# An antibody interface with a DUF2271 protein

## The starting pose

The starting design is an antibody Fv that lies across the strands and neighbouring loops of a DUF2271 domain-containing protein from Pseudomonadota. All structures and binding effects described here are computed, not measured.

Target: MLLSLPAQLRKYLLVGASLLAFALPAQAKEAVVLVQLNEYNGPEAYFHVYLVNPKGKFDRTLWVSGPDKIWWPDSKRWFGYHSRAREDVDGITGASTAPGARSVMRIDIDPALVDAGYKLRVETSVENADNVQTDAEVDLTKANQRQKIAGTGYVRYIRYKL

Starting design: VH: EVQLVQSGAEVKKPGSSVKVSCKASGGSISNVDISWVRQAPGQGLEWMGGIIVPLDLANYAQKFQGRVTITADESTSTAYMELSSLRSEDTAVYYCARFSRNPKTHKVSWGQGTLVTVSS VL: NFMLTQPHSVSESPGKTVTISCTRSSGSIGDDDVYWYQQRPGSAPTTVIYRNDKRPSGVPDRFSGSIDSSSNSASLTISGLKTEDEADYYCQSEDDSLIILVFGGGTKLTVL

Computed backbone of the complex, before any changes:
Amino acid sequence: MLLSLPAQLRKYLLVGASLLAFALPAQAKEAVVLVQLNEYNGPEAYFHVYLVNPKGKFDRTLWVSGPDKIWWPDSKRWFGYHSRAREDVDGITGASTAPGARSVMRIDIDPALVDAGYKLRVETSVENADNVQTDAEVDLTKANQRQKIAGTGYVRYIRYKL
Amino acid sequence: EVQLVQSGAEVKKPGSSVKVSCKASGGSISNVDISWVRQAPGQGLEWMGGIIVPLDLANYAQKFQGRVTITADESTSTAYMELSSLRSEDTAVYYCARFSRNPKTHKVSWGQGTLVTVSS
Amino acid sequence: NFMLTQPHSVSESPGKTVTISCTRSSGSIGDDDVYWYQQRPGSAPTTVIYRNDKRPSGVPDRFSGSIDSSSNSASLTISGLKTEDEADYYCQSEDDSLIILVFGGGTKLTVL
């Protein structure tokens, strides 16, 4: 089919292919998020890792630690966001996390969101205990990669690699 | 129980490099820390460096900064330590140690050690 | 950066109790978990205490660990000493913010 195109049009197709090659599509890149819980006394935690945009608004859920949906409403702030956004979190939902355990999540993050005013936020809930609406929060930047970010409640710290 | 098996003893000349492997069996390294610790004859344990495997985040003791490289390959459950510009003072037994960082399981497993002898 | 100081050697008779100290030079001993390792001559170290006071499976309950905020130290206590307990013992802590492990200088335990 291309053999039937005029020479001028073939030139634009080659230039178009070259421009497409130089106009790299935004590629999601695998990031690693590590969440270390404190050795608190109690049942396993449910936690939810999500993005907050530069205006302080919910962007999307990145990970759900805790597969049983009956417990999701205990993470009140996240659950409100999740429900209104009508997210499909299949494929990003894993097991709950025991006290003192480390959870490691491999998450696709658009590189355009790095150094762009986005934040990672963690909300944590434990059965028969208070939930912690901002258990950890950190700016999504190259400079914060691998840095230890202290939690405020059940989370001892988080780290991430982009 | 996780077992760590290290590569065999090596004899090296001053100025060369050595790369010691540490393979985990009965468990993975995908969510652990690996440390490298050496012991010169008649001496105590000396930390060289370590890696948080899932973050590919290595850190080194100041004494070894610039001469040591620690890596991990999750697909083969193997960690590596490479020490360059060897001197006779680097003659030691080199150990790897696996930190599970899980409070419910055994926290630290040690490899059997690898003797590196540096002589002219 | 901090240092961990252990006595160079301790000795005690079979059946008795020995305590090996591990004193932290700066910061609080409670800020970071303490591990204890046993090493017999010619052998790799083995873990006898992790996270201050916990025993791995297979370690006798006569081994115990503790920390003491007032002396800024950790201790390994071995009761009912046996001749097989004769070994070098190392404490280890970490500066988790720098991802640095710190070892004590080691203590040679002689039984009898």

Numbering runs sequentially along each chain. Heavy-chain CDR-H2 rests on the target's strands, and CDR-H3 lies against the loop containing target Gly100 and Ala101. Heavy-chain Asp33 and Glu74 form salt bridges with target Arg102 and Arg106, respectively, while the light chain reaches target Glu39 and Arg159.

## The heavy-chain loops and CDR-L1

The first candidate is heavy-chain D33N+L55F+P103D. Asp33 pairs with target Arg102, Leu55 nestles among target Val32, Leu34, Arg159 and Tyr160, and Pro103 covers target Gly100 and Ala101. With these edits, affinity is expected to decrease, so the starting design stays. No reliable pose emerges. A lost salt bridge or crowding by phenylalanine could contribute, but no edit can be singled out.

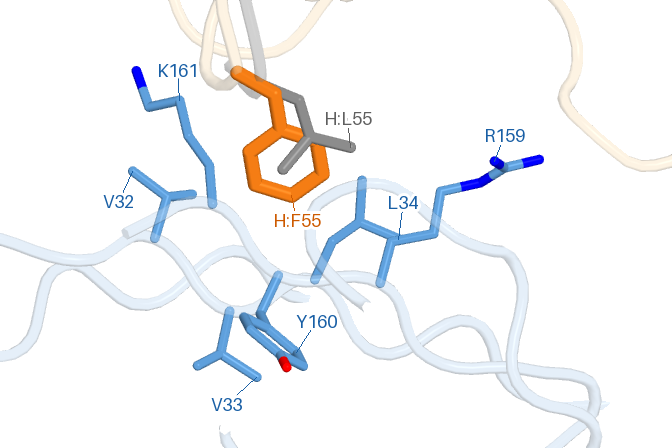
Heavy-chain L55F is overlaid on the earlier pose, with the old side chain gray, the new one orange, and target residues including Val32, Leu34 and Tyr160 blue. Only one of the repeated predictions is pictured each time, with dashes for its possible hydrogen bonds; the text counts only contacts that most of the models share.

Light-chain D33S replaces an aspartate that only grazes target Arg156. Against the starting design, this candidate wins on predicted affinity by a wide margin and is carried forward. Ser33 hydrogen-bonds to target Glu39, and light-chain Asp96 settles against target Arg156. A neutral hydroxyl probably suits Glu39 better than a second negative charge.

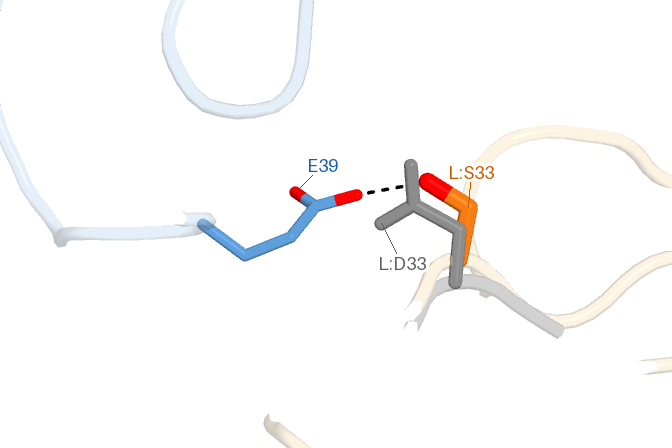
Light-chain D33S appears beside target Glu39, with the old binder overlaid on the new pose.

Light-chain D32G removes an aspartate that pairs with target Arg156. With it in place, computed binding stays about level, and the edit is not kept. Glycine makes no lasting contact, and light-chain Asp96 loses a backbone hydrogen bond to target Lys148. The salt bridge may be dispensable because Asp96 also pairs with Arg156.

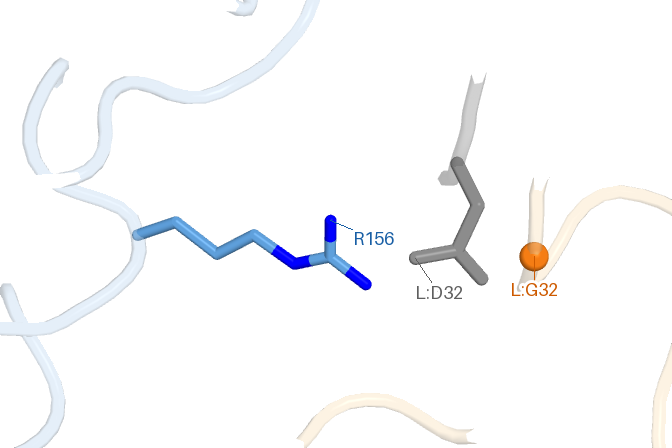
Light-chain D32G is shown with target Arg156.

## CDR-H3, CDR-L3 and the hydrophobic patch

Heavy-chain R101G+P103G alters an arginine lying against target Arg102 and a proline that now brushes target Ser96 to Ala98, Ala101 and Arg102. Compared with the best design so far, its modelled binding is judged worse. Gly101 only skims the target, and Gly103 has no stable contact. Two glycines plausibly sacrifice packing and loosen the loop.

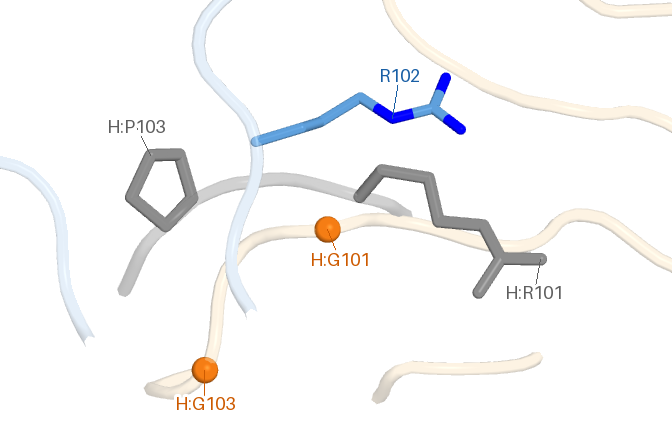
Heavy-chain R101G+P103G appears near target Arg102, with the old binder overlaid on the new pose.

Heavy-chain P103I + light-chain D96E changes the same proline and an aspartate that bridges target Lys148 and Arg156. When the pair is modelled, the complex is stabilized, and both edits are retained. Ile103 rests against target Ala98 and Ala101. Glu96 pairs with target Arg102 and Arg156 and hydrogen-bonds to Tyr157, although light-chain Asp32 loses its salt bridge. Added nonpolar surface and a longer acidic arm may each help.

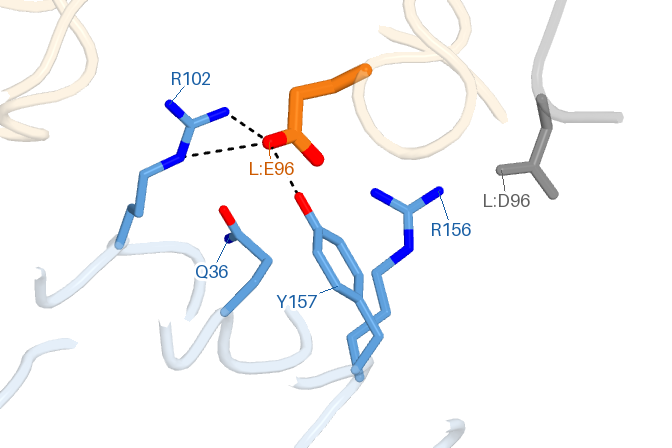
Light-chain D96E appears among target Gln36, Arg102, Arg156 and Tyr157, with the old binder overlaid on the new pose.

Heavy-chain L55Y replaces the leucine seated on target Val32, Leu34, Arg159 and Tyr160. With this edit, affinity is expected to decrease sharply, and leucine stays. The candidate cannot be placed with confidence, but a rigid, hydroxyl-bearing ring may fit this hydrophobic patch poorly.

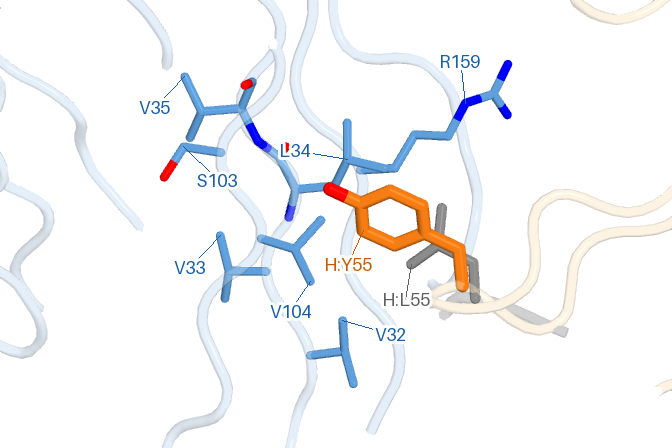
Heavy-chain L55Y is overlaid on the earlier pose near target Val32, Leu34, Val104 and Arg159.

Light-chain E94T changes a glutamate with no persistent target contact. Against the best design so far, the candidate loses on predicted affinity and is set aside. Thr94 also makes no stable contact. Elsewhere, heavy-chain Ile103 loses its packing against target Ala101, while light-chain Asp31 and Asp32 engage target Arg156. These mixed shifts do not clearly explain the result.

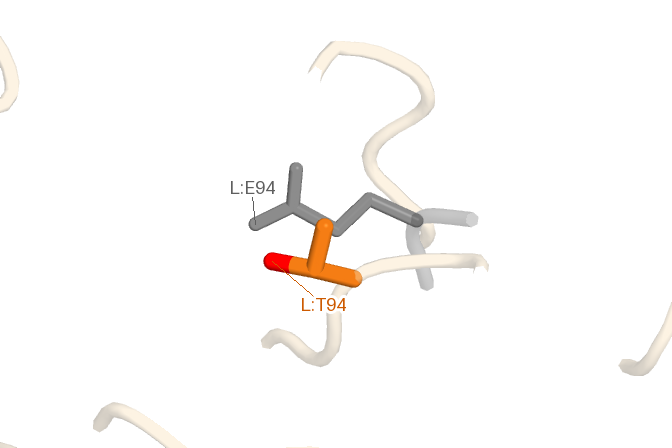
Light-chain E94T is shown with no target residue close enough to draw.

Heavy-chain L55R again replaces the leucine on the patch around target Val32 and Leu34. With it in place, computed binding falls steeply, and the edit is dropped. No dependable pose results. Burying a long, charged side chain near target Arg146 and Arg159 is probably costly.

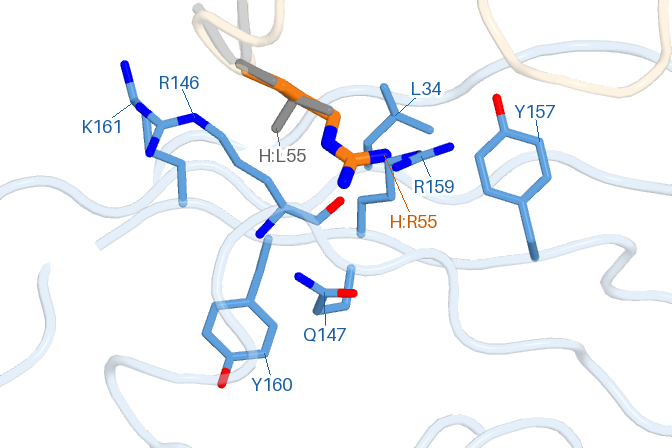
Heavy-chain L55R is overlaid on the earlier pose near target Leu34, Arg146, Arg159 and Tyr160.

Heavy-chain R101P removes the arginine that lies against target Arg102 despite their like charges. Its modelled binding is judged far worse than that of the best design so far. Pro101 makes only glancing contacts, and although new contacts form nearby, light-chain Glu96 loses its bonds to target Arg102 and Tyr157. Together with the glycine candidate, this suggests that the arginine's packing or influence on loop shape outweighs the repulsion.

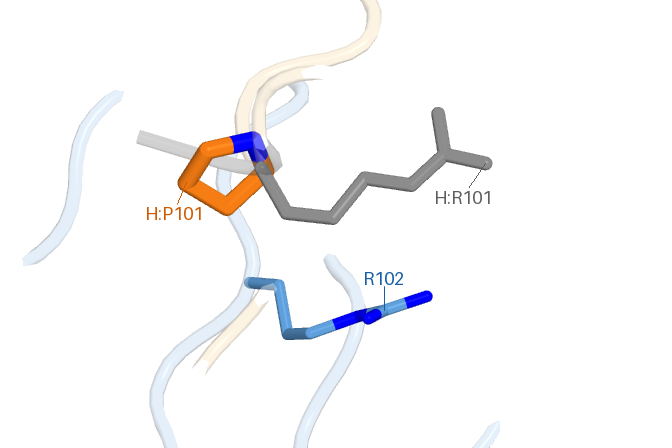
Heavy-chain R101P is shown with target Arg102.

## The Gly100 loop and the surrounding strands

Heavy-chain H106F replaces a histidine that has no consistent hold on the target. When it is modelled, the complex is stabilized, and the edit is carried forward. Phe106 lies against target Gly100 and Ala101, and heavy-chain Ile103 gains backbone hydrogen bonds with target Ala98 and Arg102, although light-chain Glu96 loses its bridge to Arg102. The small loop residues likely leave an accessible surface for a nonpolar ring.

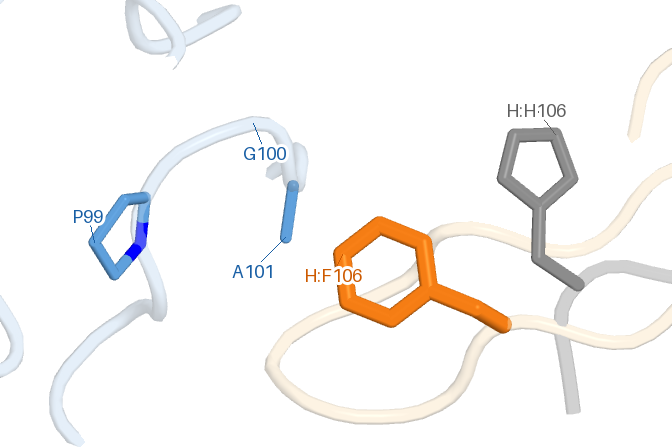
Heavy-chain H106F is shown with target Pro99, Gly100 and Ala101.

Heavy-chain N31Y+N102D changes two asparagines. Asn31 touches target Val104 and hydrogen-bonds to Arg106, while Asn102 skims target Arg102 to Val104. With these edits, affinity is expected to decrease greatly, and neither is kept. Tyr31 still meets Val104 but lacks the hydrogen bond, Asp102 makes no lasting contact, and heavy-chain Ile103 loses both backbone bonds. Either edit could be disturbing this polar network.

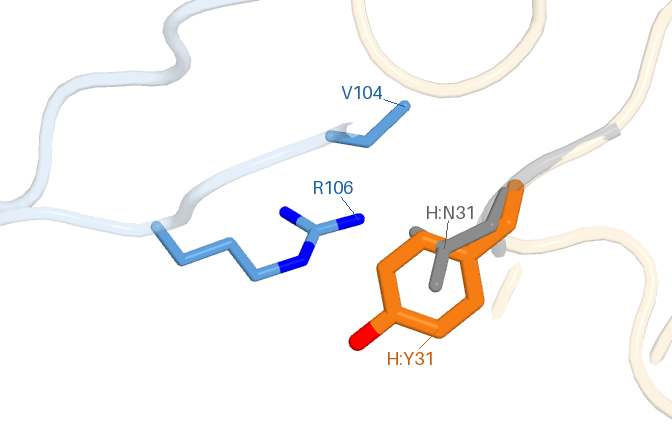
Heavy-chain N31Y is shown with target Val104 and Arg106.

Light-chain E94T+S97D+I99L alters three little-engaged residues, of which Ser97 grazes target Lys148. The candidate wins on predicted affinity and becomes the best design so far. Asp97 forms salt bridges with target Lys148 and Arg156, Leu99 leans on target Arg159, and light-chain Glu96 regains target Arg102. Thr94 still has no stable contact and was unfavourable alone in an earlier background, so the other two edits are the likelier contributors.

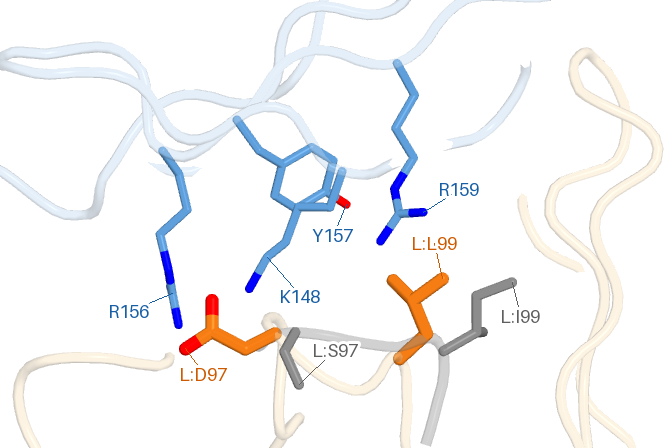
Light-chain S97D+I99L is shown with target Lys148, Arg156, Tyr157 and Arg159.

Heavy-chain S30D+N102R + light-chain S33P changes three hydrogen-bonding residues. The Ser30 backbone bonds to target Arg106, Asn102 to the backbone of target Val104, and Ser33 to target Glu39. With these edits in place, computed binding falls, and none is retained. Asp30 keeps its bond, but Arg102 of the heavy chain only brushes target Arg102, and Pro33 merely rests against Glu39. Proline has neither a hydroxyl nor an amide hydrogen to donate. Lost hydrogen bonds at either site may account for the decline.

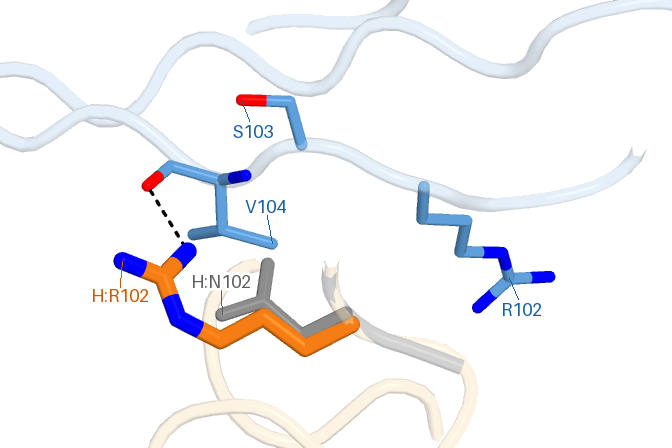
Heavy-chain N102R is shown with target Arg102, Ser103 and Val104.

Heavy-chain P54W replaces a proline that sits on target Val104 and bonds through its backbone to target Lys161. Against the best design so far, modelled binding is judged far worse. Trp54 keeps those contacts and reaches target Val32 and Arg106, but heavy-chain Ser30 and Asn31 lose their hydrogen bonds to Arg106. The large ring appears to displace its neighbours.

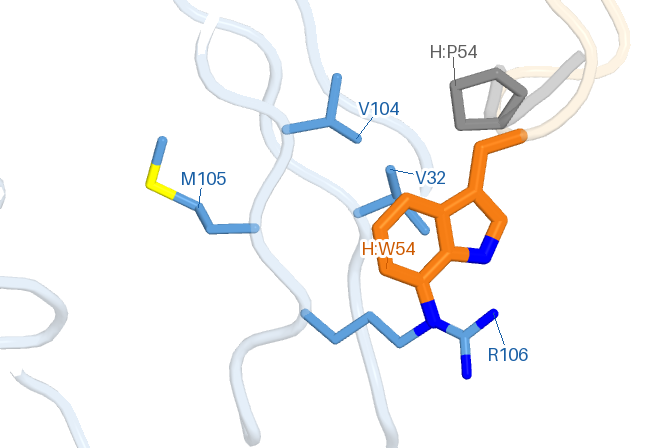
Heavy-chain P54W is shown with target Val32, Val104, Met105 and Arg106.

## The whole interface

The best design overall carries heavy-chain P103I+H106F and light-chain D33S+E94T+D96E+S97D+I99L. It has a confidently modelled interface and is predicted to bind far better than the start.

Final design: VH: EVQLVQSGAEVKKPGSSVKVSCKASGGSISNVDISWVRQAPGQGLEWMGGIIVPLDLANYAQKFQGRVTITADESTSTAYMELSSLRSEDTAVYYCARFSRNIKTFKVSWGQGTLVTVSS VL: NFMLTQPHSVSESPGKTVTISCTRSSGSIGDDSVYWYQQRPGSAPTTVIYRNDKRPSGVPDRFSGSIDSSSNSASLTISGLKTEDEADYYCQSTDEDLLILVFGGGTKLTVL

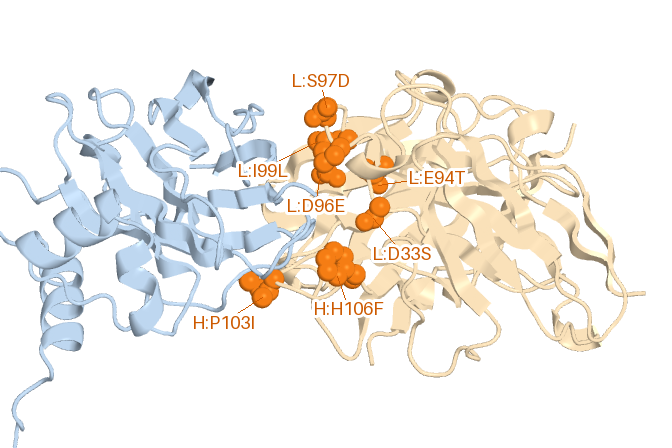
The final complex shows the target in pale blue and the binder in pale orange, with side chains that differ from the start as orange spheres.

On the heavy chain, the predictions favor Leu55 on the patch around target Val32 and Leu34, a compact Pro54 beside it, and nonpolar Phe106, probably helped by Ile103, against the target's Gly100 loop. They also favor keeping heavy-chain Arg101 and, on the evidence of combined edits, the hydrogen-bonding Asn31 and Asn102.

On the light chain, they favor a small hydrogen-bond donor at position 33, facing target Glu39. Grouped edits further support acids at 96 and 97 for target Arg102, Lys148 and Arg156, and leucine at 99 against target Arg159.

The predictions weigh against aromatic or positively charged residues at heavy-chain 55, bulk at heavy-chain 54, and proline or paired glycines at the tested CDR-H3 positions. A larger side chain seems to help this interface only when it leaves the neighbouring hydrogen-bond network largely intact.